# Substitutions in a nanobody against a STAS domain protein

The target is an anti-sigma-factor antagonist (STAS) domain protein from Bacillota: MSSRVPILKVDDYWVVAIEETLHDQSVIQFKEELLHNITGVAGKGLVIDISALEVVDSFVTRVLIEISRLAELLGLPFVLTGIKPAVAITLTEMGLDLRGMATALNLQKGLDKLKNLARMEQR

The starting binder is a 113-residue nanobody: QVQLQESGGGLVQAGGSLRLSCAASGNSFLGYLMGWYRQAPGKEREFVAAIFSSGSTLYADSVKGRFTISRDNAKNTVYLQMNSLKPEDTAVYYCASMDRGYWGQGTQVTVSS

Predicted structure:
């Protein structure tokens, strides 16, 4: 039975952690749900944590690329967190440009990074 | 079928501490995303803290620096250490497996001024 990827809203920030046992249909459902949320409901930023992933495939990588590009188009600050070294190599080989992407060591630091950016813009 | 049972609630003076526990039962381990929510009378349930199987944690701003969530996967238990308690922390606290959609029945925390 497919598990769902929960999408949390914490202090007006969207927060997602992706677990290793995703199936293609679950990834599609997650992408559709997330895109619906970030295009339809106001939020201050998005954090996606992948620290639980030991490996990534091209399907998950493509979804991450799509989310990153949509967040950029919407002006929604986006941070990818918990990227293990082997996973970083695989993501880069599959076409995710980590050089232009905000990253953080872990989920809380990613959320803090987004909150600090918001404070600087607000005064 | 998984059931979550909270414990450790009670009455405490402002400035005091409590440690909440949430034990999972059934044929499975804790979910990969465990959390605590709270609900005061007449208010909507609000997020307090979450912990992932990786050990990553998140806190609402209202509790950050005062509360600590932790998990012990071997014991199938999630903890919430609550320090520097304030009357505003008075609520029923619920443990949740957010990835599976299971909720505990709640434990009352009352902080007197």
């Amino acid at each position: 039975m497919s598990s769902r990827v929960p999408i949390l809203k914490v202090d007006d920030y969207w927060v997602v952690a992706i677990e290793e046992t995703l199936h293609d249909q679950s990834v599609i459902q997650f992408k559709e749900e997330l895109l619906h949320n970030i295009t339809g409901v106001a939020g201050k930023g998005l954090v996606i944590d992948i620290s639980a992933l030991e490996v990534v495939d091209s399907f998950v990588t493509r979804v991450l690329i799509e989310i990153s590009r949509l967040a950029e188009l919407l002006g929604l600050p986006f941070v990818l967190t918990g990227i293990k070294p082997a996973v970083a190599i695989t993501l880069t080989e599959m076409g995710l440009d980590l050089r232009g992407m905000a990253t953080a060591l872990n989920l809380q630091k990613g959320l803090d990074k987004l909150k600090n950016l918001a404070r600087m813009e607000q005064r | 079928q998984v059931q979550l049972q909270e414990s450790g609630g009670g009455l405490v003076q402002a400035g005091g501490s409590l440690r909440l526990s949430c034990a999972a039962s059934g044929n499975s381990f804790l979910g990969y995303l465990m959390g605590w929510y709270r609900q005061a009378p007449g208010k909507e349930r609000e997020f307090v803290a979450a912990i992932f199987s990786s050990g990553s944690t998140l806190y609402a701003d209202s509790v950050k620096g005062r509360f600590t969530i932790s998990r012990d996967n071997a014991k199938n238990t999630v903890y919430l250490q609550m320090n520097s308690l304030k009357p505003e922390d008075t609520a029923v606290y619920y443990c949740a497996s957010m990835d599976r959609g299971y909720w505990g029945q709640g434990t009352q925390v009352t902080v007197s001024s």

The site spans target strand residues L8, V10, V15 and A17, loop residues P6, D11 and E19, and a helical stretch from L107 to K115. The binder's CDR2 lays F52 and L58 between strands and helix, while its L33, F47, M98 and D99 cover the stretch from P6 to V10. Framework residues D61 and K64 form salt bridges with target K115 and D112, respectively.

Numbering is sequential along each chain, not by an antibody scheme. All structures and outcomes here are computed rather than measured, so read every binding effect as a prediction. Each design is built on the best so far, which I call the working design.

## L58Y

The way I see it, L58Y is a loss for predicted binding. The leucine sits against target V15, L107, Q108 and L111, whereas with tyrosine the binder cannot be placed reliably. I suspect the larger, polar-tipped ring fits this mostly hydrophobic spot poorly. We keep the starting design.

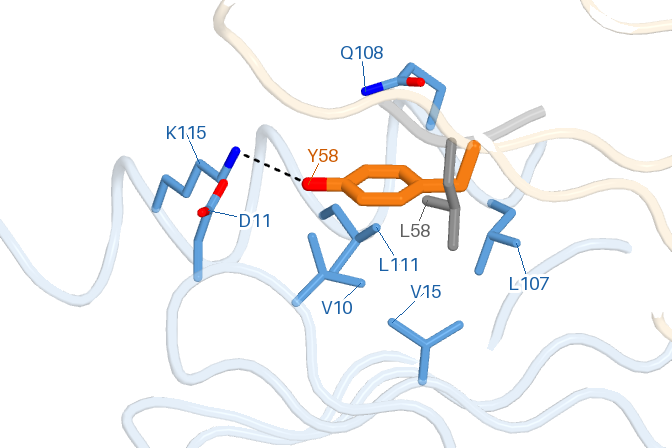
L58Y, with the old side chain in gray, the new one in orange and target residues including V15, L107, Q108 and L111 in blue. Only one of the repeated predictions is pictured each time, with dashes for its possible hydrogen bonds; a bond that most other predictions lack is treated as absent in the text.

## S56T

When you put S56T into the binder, predicted affinity holds about level. This CDR2 serine only grazes target D49, S51 and L107. Threonine, with its extra methyl, settles against L107, but binder L58 loses target L111. The changes may offset each other, and serine stays.

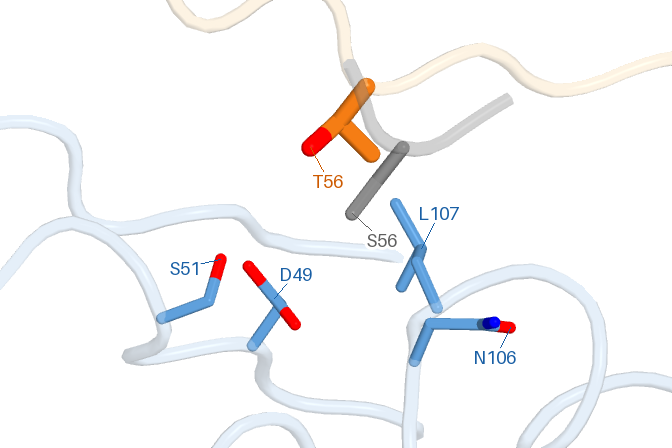
S56T beside target D49, S51 and L107.

## S53R

For the S53R variant, the computed strength of binding grows. The CDR2 serine hydrogen-bonds to target E19. Arginine holds E19 through a backbone hydrogen bond and adds a salt bridge to E20, so a long, positive side chain seems to suit this acidic loop. S53R enters the working design.

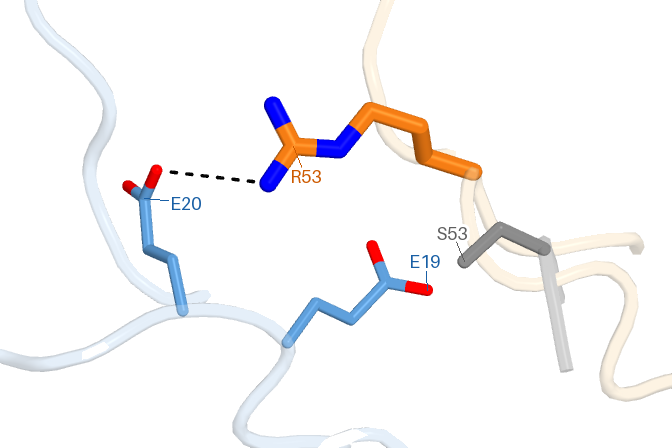
S53R beside target E19 and E20.

## Y59L

Relative to the working design, Y59L greatly strengthens the predicted association. Either residue at this CDR2 position makes a backbone hydrogen bond to target Q108, so the local contact does not explain it. Elsewhere, binder Y32 gains target R4 and P6, F52 gains P6, and L58 lets go of L107. Perhaps the binder seats itself differently. The working design is now S53R/Y59L.

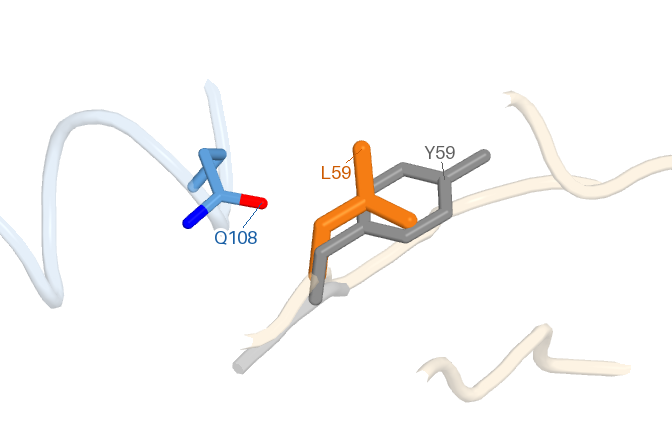
Y59L beside target Q108.

## L33S

My call on L33S is worse predicted binding. This CDR1 leucine rests on target P6 and L8, and serine trades that packing for a hydrogen bond to E19. Binder Y32 comes off R4 and P6, and F52 off P6, although F52 gains L8, R53 leans on E19 and L58 regains L107. The new contacts apparently cannot replace the nonpolar cover around P6, so leucine stays.

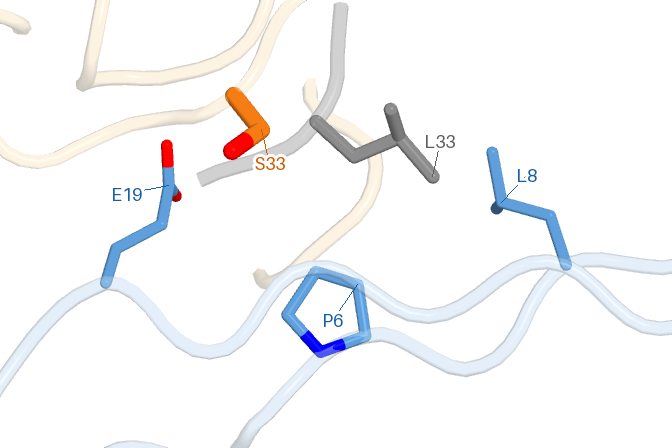
L33S with target P6, L8 and E19.

## F52E

With F52E, the binder is predicted to perform much like the working design. Phenylalanine touches target P6, V15, A17, E19 and L107; glutamate keeps only A17 and lies near the like-charged D49. Binder R53 also loses its bonds to E19 and E20.

There may be compensation elsewhere. Binder Y32 leaves R4 to lie against E19 and hydrogen-bond to the A17 backbone, and D61 gains a backbone hydrogen bond to target D11. The substitution is not carried forward.

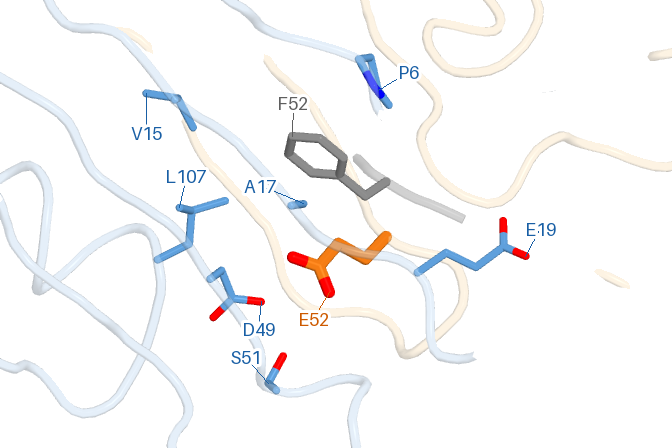
F52E among target P6, V15, A17, E19, D49 and L107.

## L58D

As I read it, L58D is a large loss for predicted binding. Leucine here contacts target V10, V15, Q108 and L111, and the aspartate variant finds no dependable position on the target. The likely trouble is the cost of burying a charge against nonpolar side chains. Leucine stays.

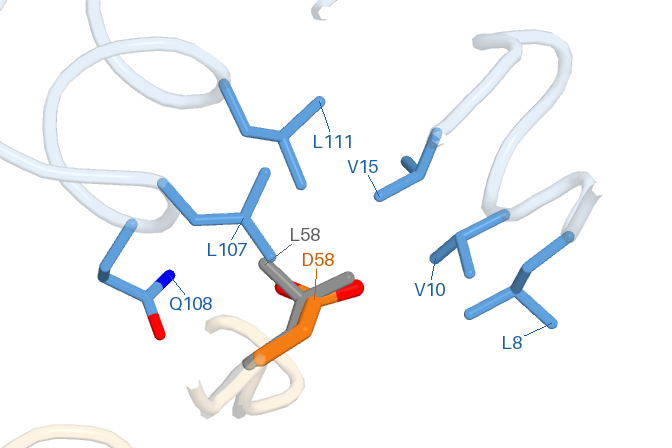
The L58D variant laid onto the earlier design's pose, with target V10, V15, Q108 and L111.

## Y32N

Put Y32N into the binder and modeled affinity falls. The CDR1 tyrosine lies against target R4 and P6, whereas asparagine only brushes them and E19. The salt bridge from binder R53 to target E20 also goes. A short amide probably cannot supply the ring's broad packing surface, and we keep tyrosine.

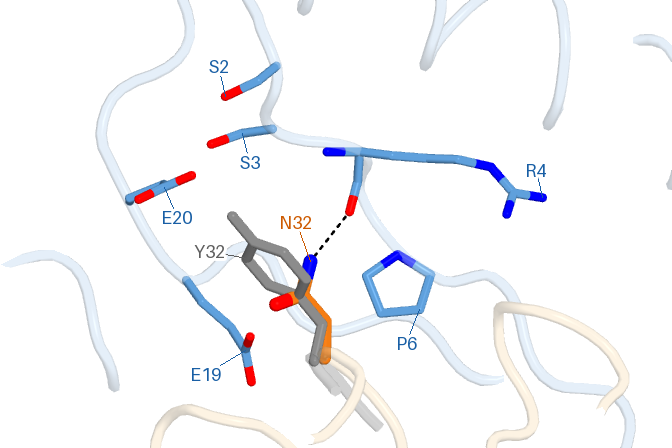
Y32N near target R4, P6, E19 and E20.

## D99R

For the D99R variant, expected binding strength shrinks sharply. Arginine preserves this CDR3 position's contact with target P6 and adds a salt bridge to E20. However, binder Y32 loses R4 and P6, and F52 loses P6. I infer that the new ion pair is worth less than the arrangement it disturbs. Aspartate stays.

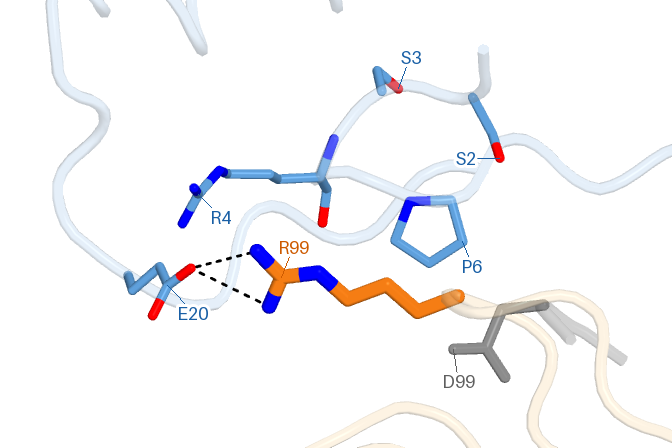
D99R near target R4, P6 and E20.

## L58F

Compared with the working design, L58F greatly weakens the predicted association. Leucine's fit against target V10, V15, Q108 and L111 gives way to a complex too uncertain to interpret. Phenylalanine is nonpolar too, which suggests that shape matters here as well as hydrophobicity. The working design is unchanged.

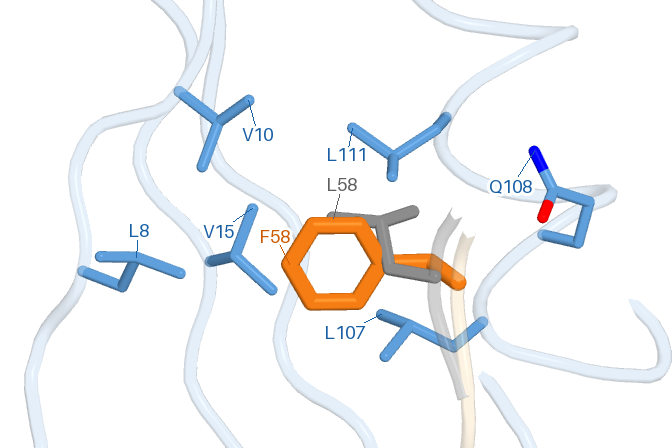
L58F among target V10, V15, Q108 and L111.

## S54K

On S54K, the call is much better predicted binding. This CDR2 serine already touches and hydrogen-bonds to target E19. Lysine retains the packing and the backbone hydrogen bond, bonds to E19's main chain, and reaches target A52. Meanwhile binder F47 gains L8, L58 regains L107, and F52 exchanges E19 for V16.

The longer side chain and added nonpolar packing plausibly help. So might a positive charge by the acidic loop, although lysine forms no salt bridge. The working design becomes S53R/S54K/Y59L.

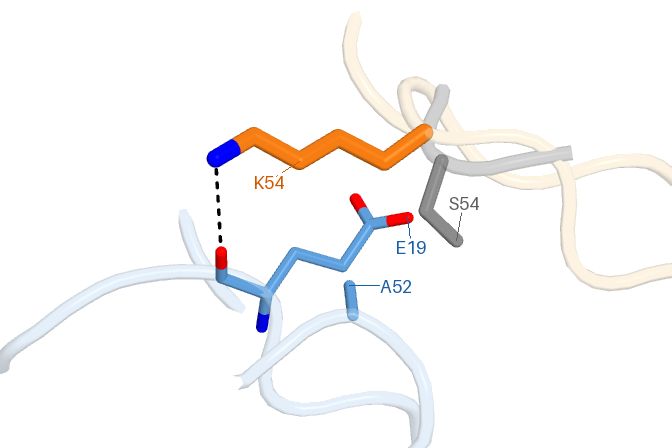
S54K beside target E19 and A52.

## F52L

With F52L, the binder is predicted to underperform the working design by a wide margin. The ring spans target P6, V15, V16, A17 and L107, while leucine reaches only A17 and E19. Binder F47 loses L8, L58 loses L107, and S56 loses a hydrogen bond to target D49.

Lost packing may contribute, but glutamate was tolerated here before S54K, so I cannot claim that a ring is always required. We keep phenylalanine.

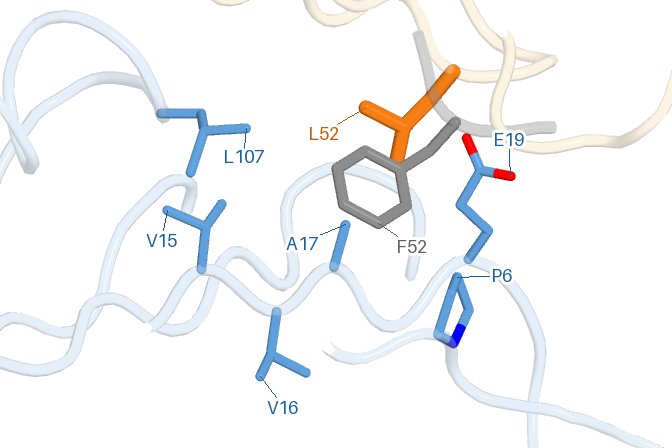
F52L among target P6, V15, V16, A17, E19 and L107.

## S56H

To my eye, S56H is a large loss for modeled binding. In the working design, serine hydrogen-bonds to target D49 and S51. Histidine keeps those bonds, adds one to E19, and presses against A17 and E19. But binder F52 loses V15 and V16 while picking up E19, and K54 loses A52. The ring seems to win its contacts at its neighbors' expense, so serine stays.

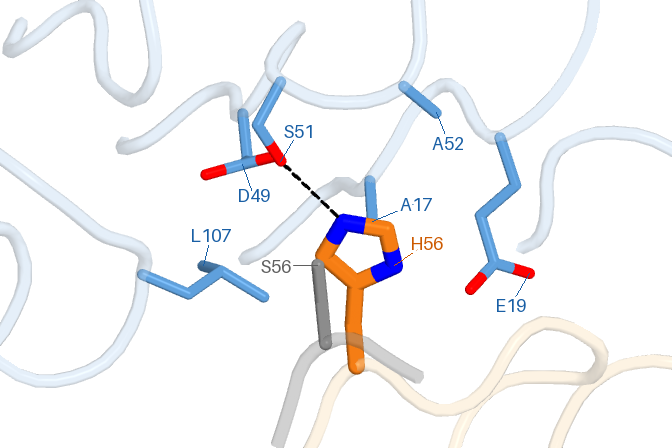
S56H with target A17, E19, D49 and S51.

## D99Y

When D99Y goes into the binder, predicted affinity falls. Tyrosine still touches target P6 and adds a hydrogen bond to the S3 backbone, yet binder F47 loses L8 and F52 loses V16. As with arginine, a larger residue here may unsettle packing elsewhere, or the lost negative charge may matter. We keep aspartate.

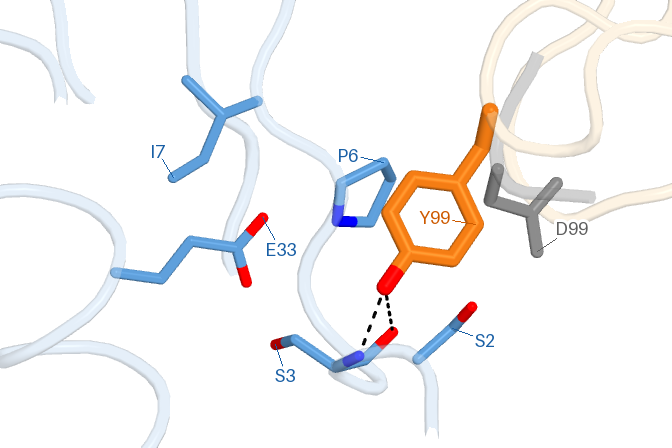
D99Y near target S3 and P6.

## L58Y on S53R/S54K/Y59L

For L58Y in this background, computed binding strength shrinks markedly. Tyrosine maintains leucine's contacts with target V10, Q108 and L111 but gives up V15 and L107, and binder F47 comes off L8. Binder D61 is no longer close to the like-charged target D11, which is evidently not enough to compensate. An aromatic ring again looks like a poor fit, and leucine stays.

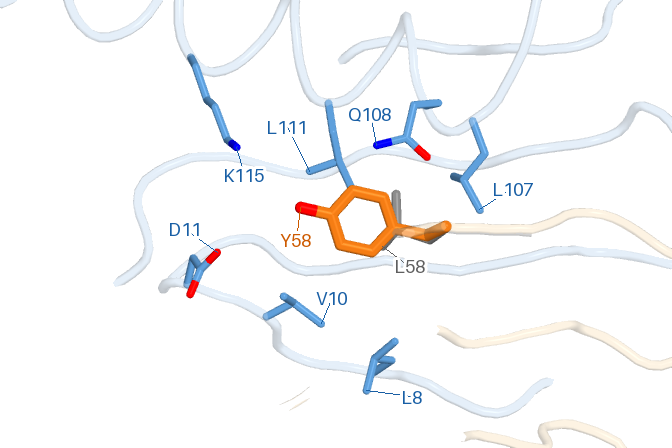
L58Y among target V10, L107, Q108 and L111.

## S56D

Relative to the working design, S56D greatly weakens the expected association. Serine's hydrogen bonds to target D49 and S51 disappear, and aspartate finds no lasting partner, perhaps because D49 repels it. Binder Y32 shifts from R4 to E19, F47 loses L8, and F52 loses P6. Binder D61 gains a backbone hydrogen bond to D11, but K64 ends up near the like-charged target K115. Serine is retained.

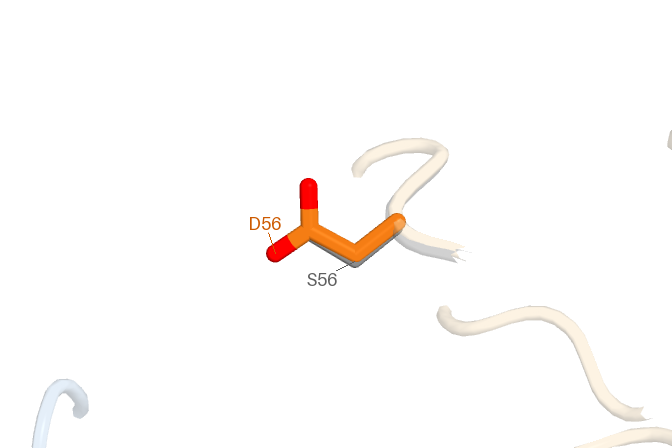
S56D, with the old binder laid onto the new pose and no target residue close enough to be drawn.

## What this target wants from a binder

The best design overall is S53R/S54K/Y59L: QVQLQESGGGLVQAGGSLRLSCAASGNSFLGYLMGWYRQAPGKEREFVAAIFRKGSTLLADSVKGRFTISRDNAKNTVYLQMNSLKPEDTAVYYCASMDRGYWGQGTQVTVSS

It is predicted to bind far better than the starting nanobody, and its interface is modeled with confidence.

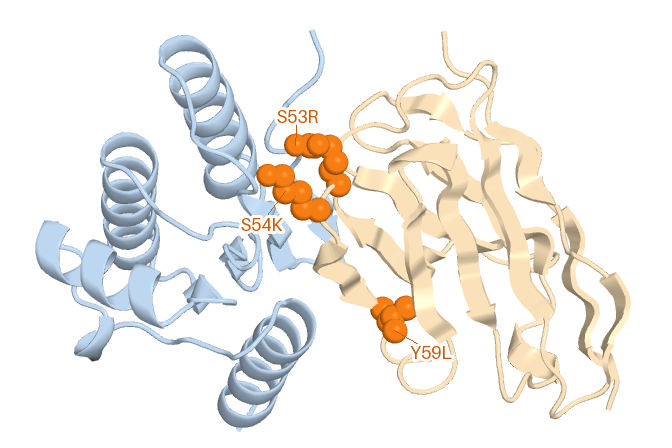
The whole final complex, with the target in pale blue, the binder in pale orange and the S53R/S54K/Y59L side chains as orange spheres.

The predictions favor an interface carried largely by CDR2, with leucine at binder position 58 between the target's strands and helix. Phenylalanine at 52 covers the strands beside it, although glutamate did about as well in an earlier background. Binder Y32 and L33 supply aromatic and aliphatic cover around target P6. Leucine is preferred to tyrosine at 59, possibly through an indirect effect.

By the target's acidic E19–E20 loop, the models favor long, positive side chains at binder positions 53 and 54. The R53 salt bridge is absent from the final interface, where hydrogen bonds to E19 remain, so ion pairing is unlikely to be the whole explanation. Position 56 suits a small hydroxyl side chain near target D49 and S51, and 99 does best as aspartate among the residues tried. Framework F47, D61 and K64 also make contacts but were never varied.

The predictions argue against aromatics or aspartate at 58, leucine at 52, histidine or aspartate at 56, small polar residues at 32 and 33, and bulky ones at 99. A new hydrogen bond or salt bridge repeatedly comes with weaker predicted binding when packing is lost elsewhere, so judge each substitution across the whole interface.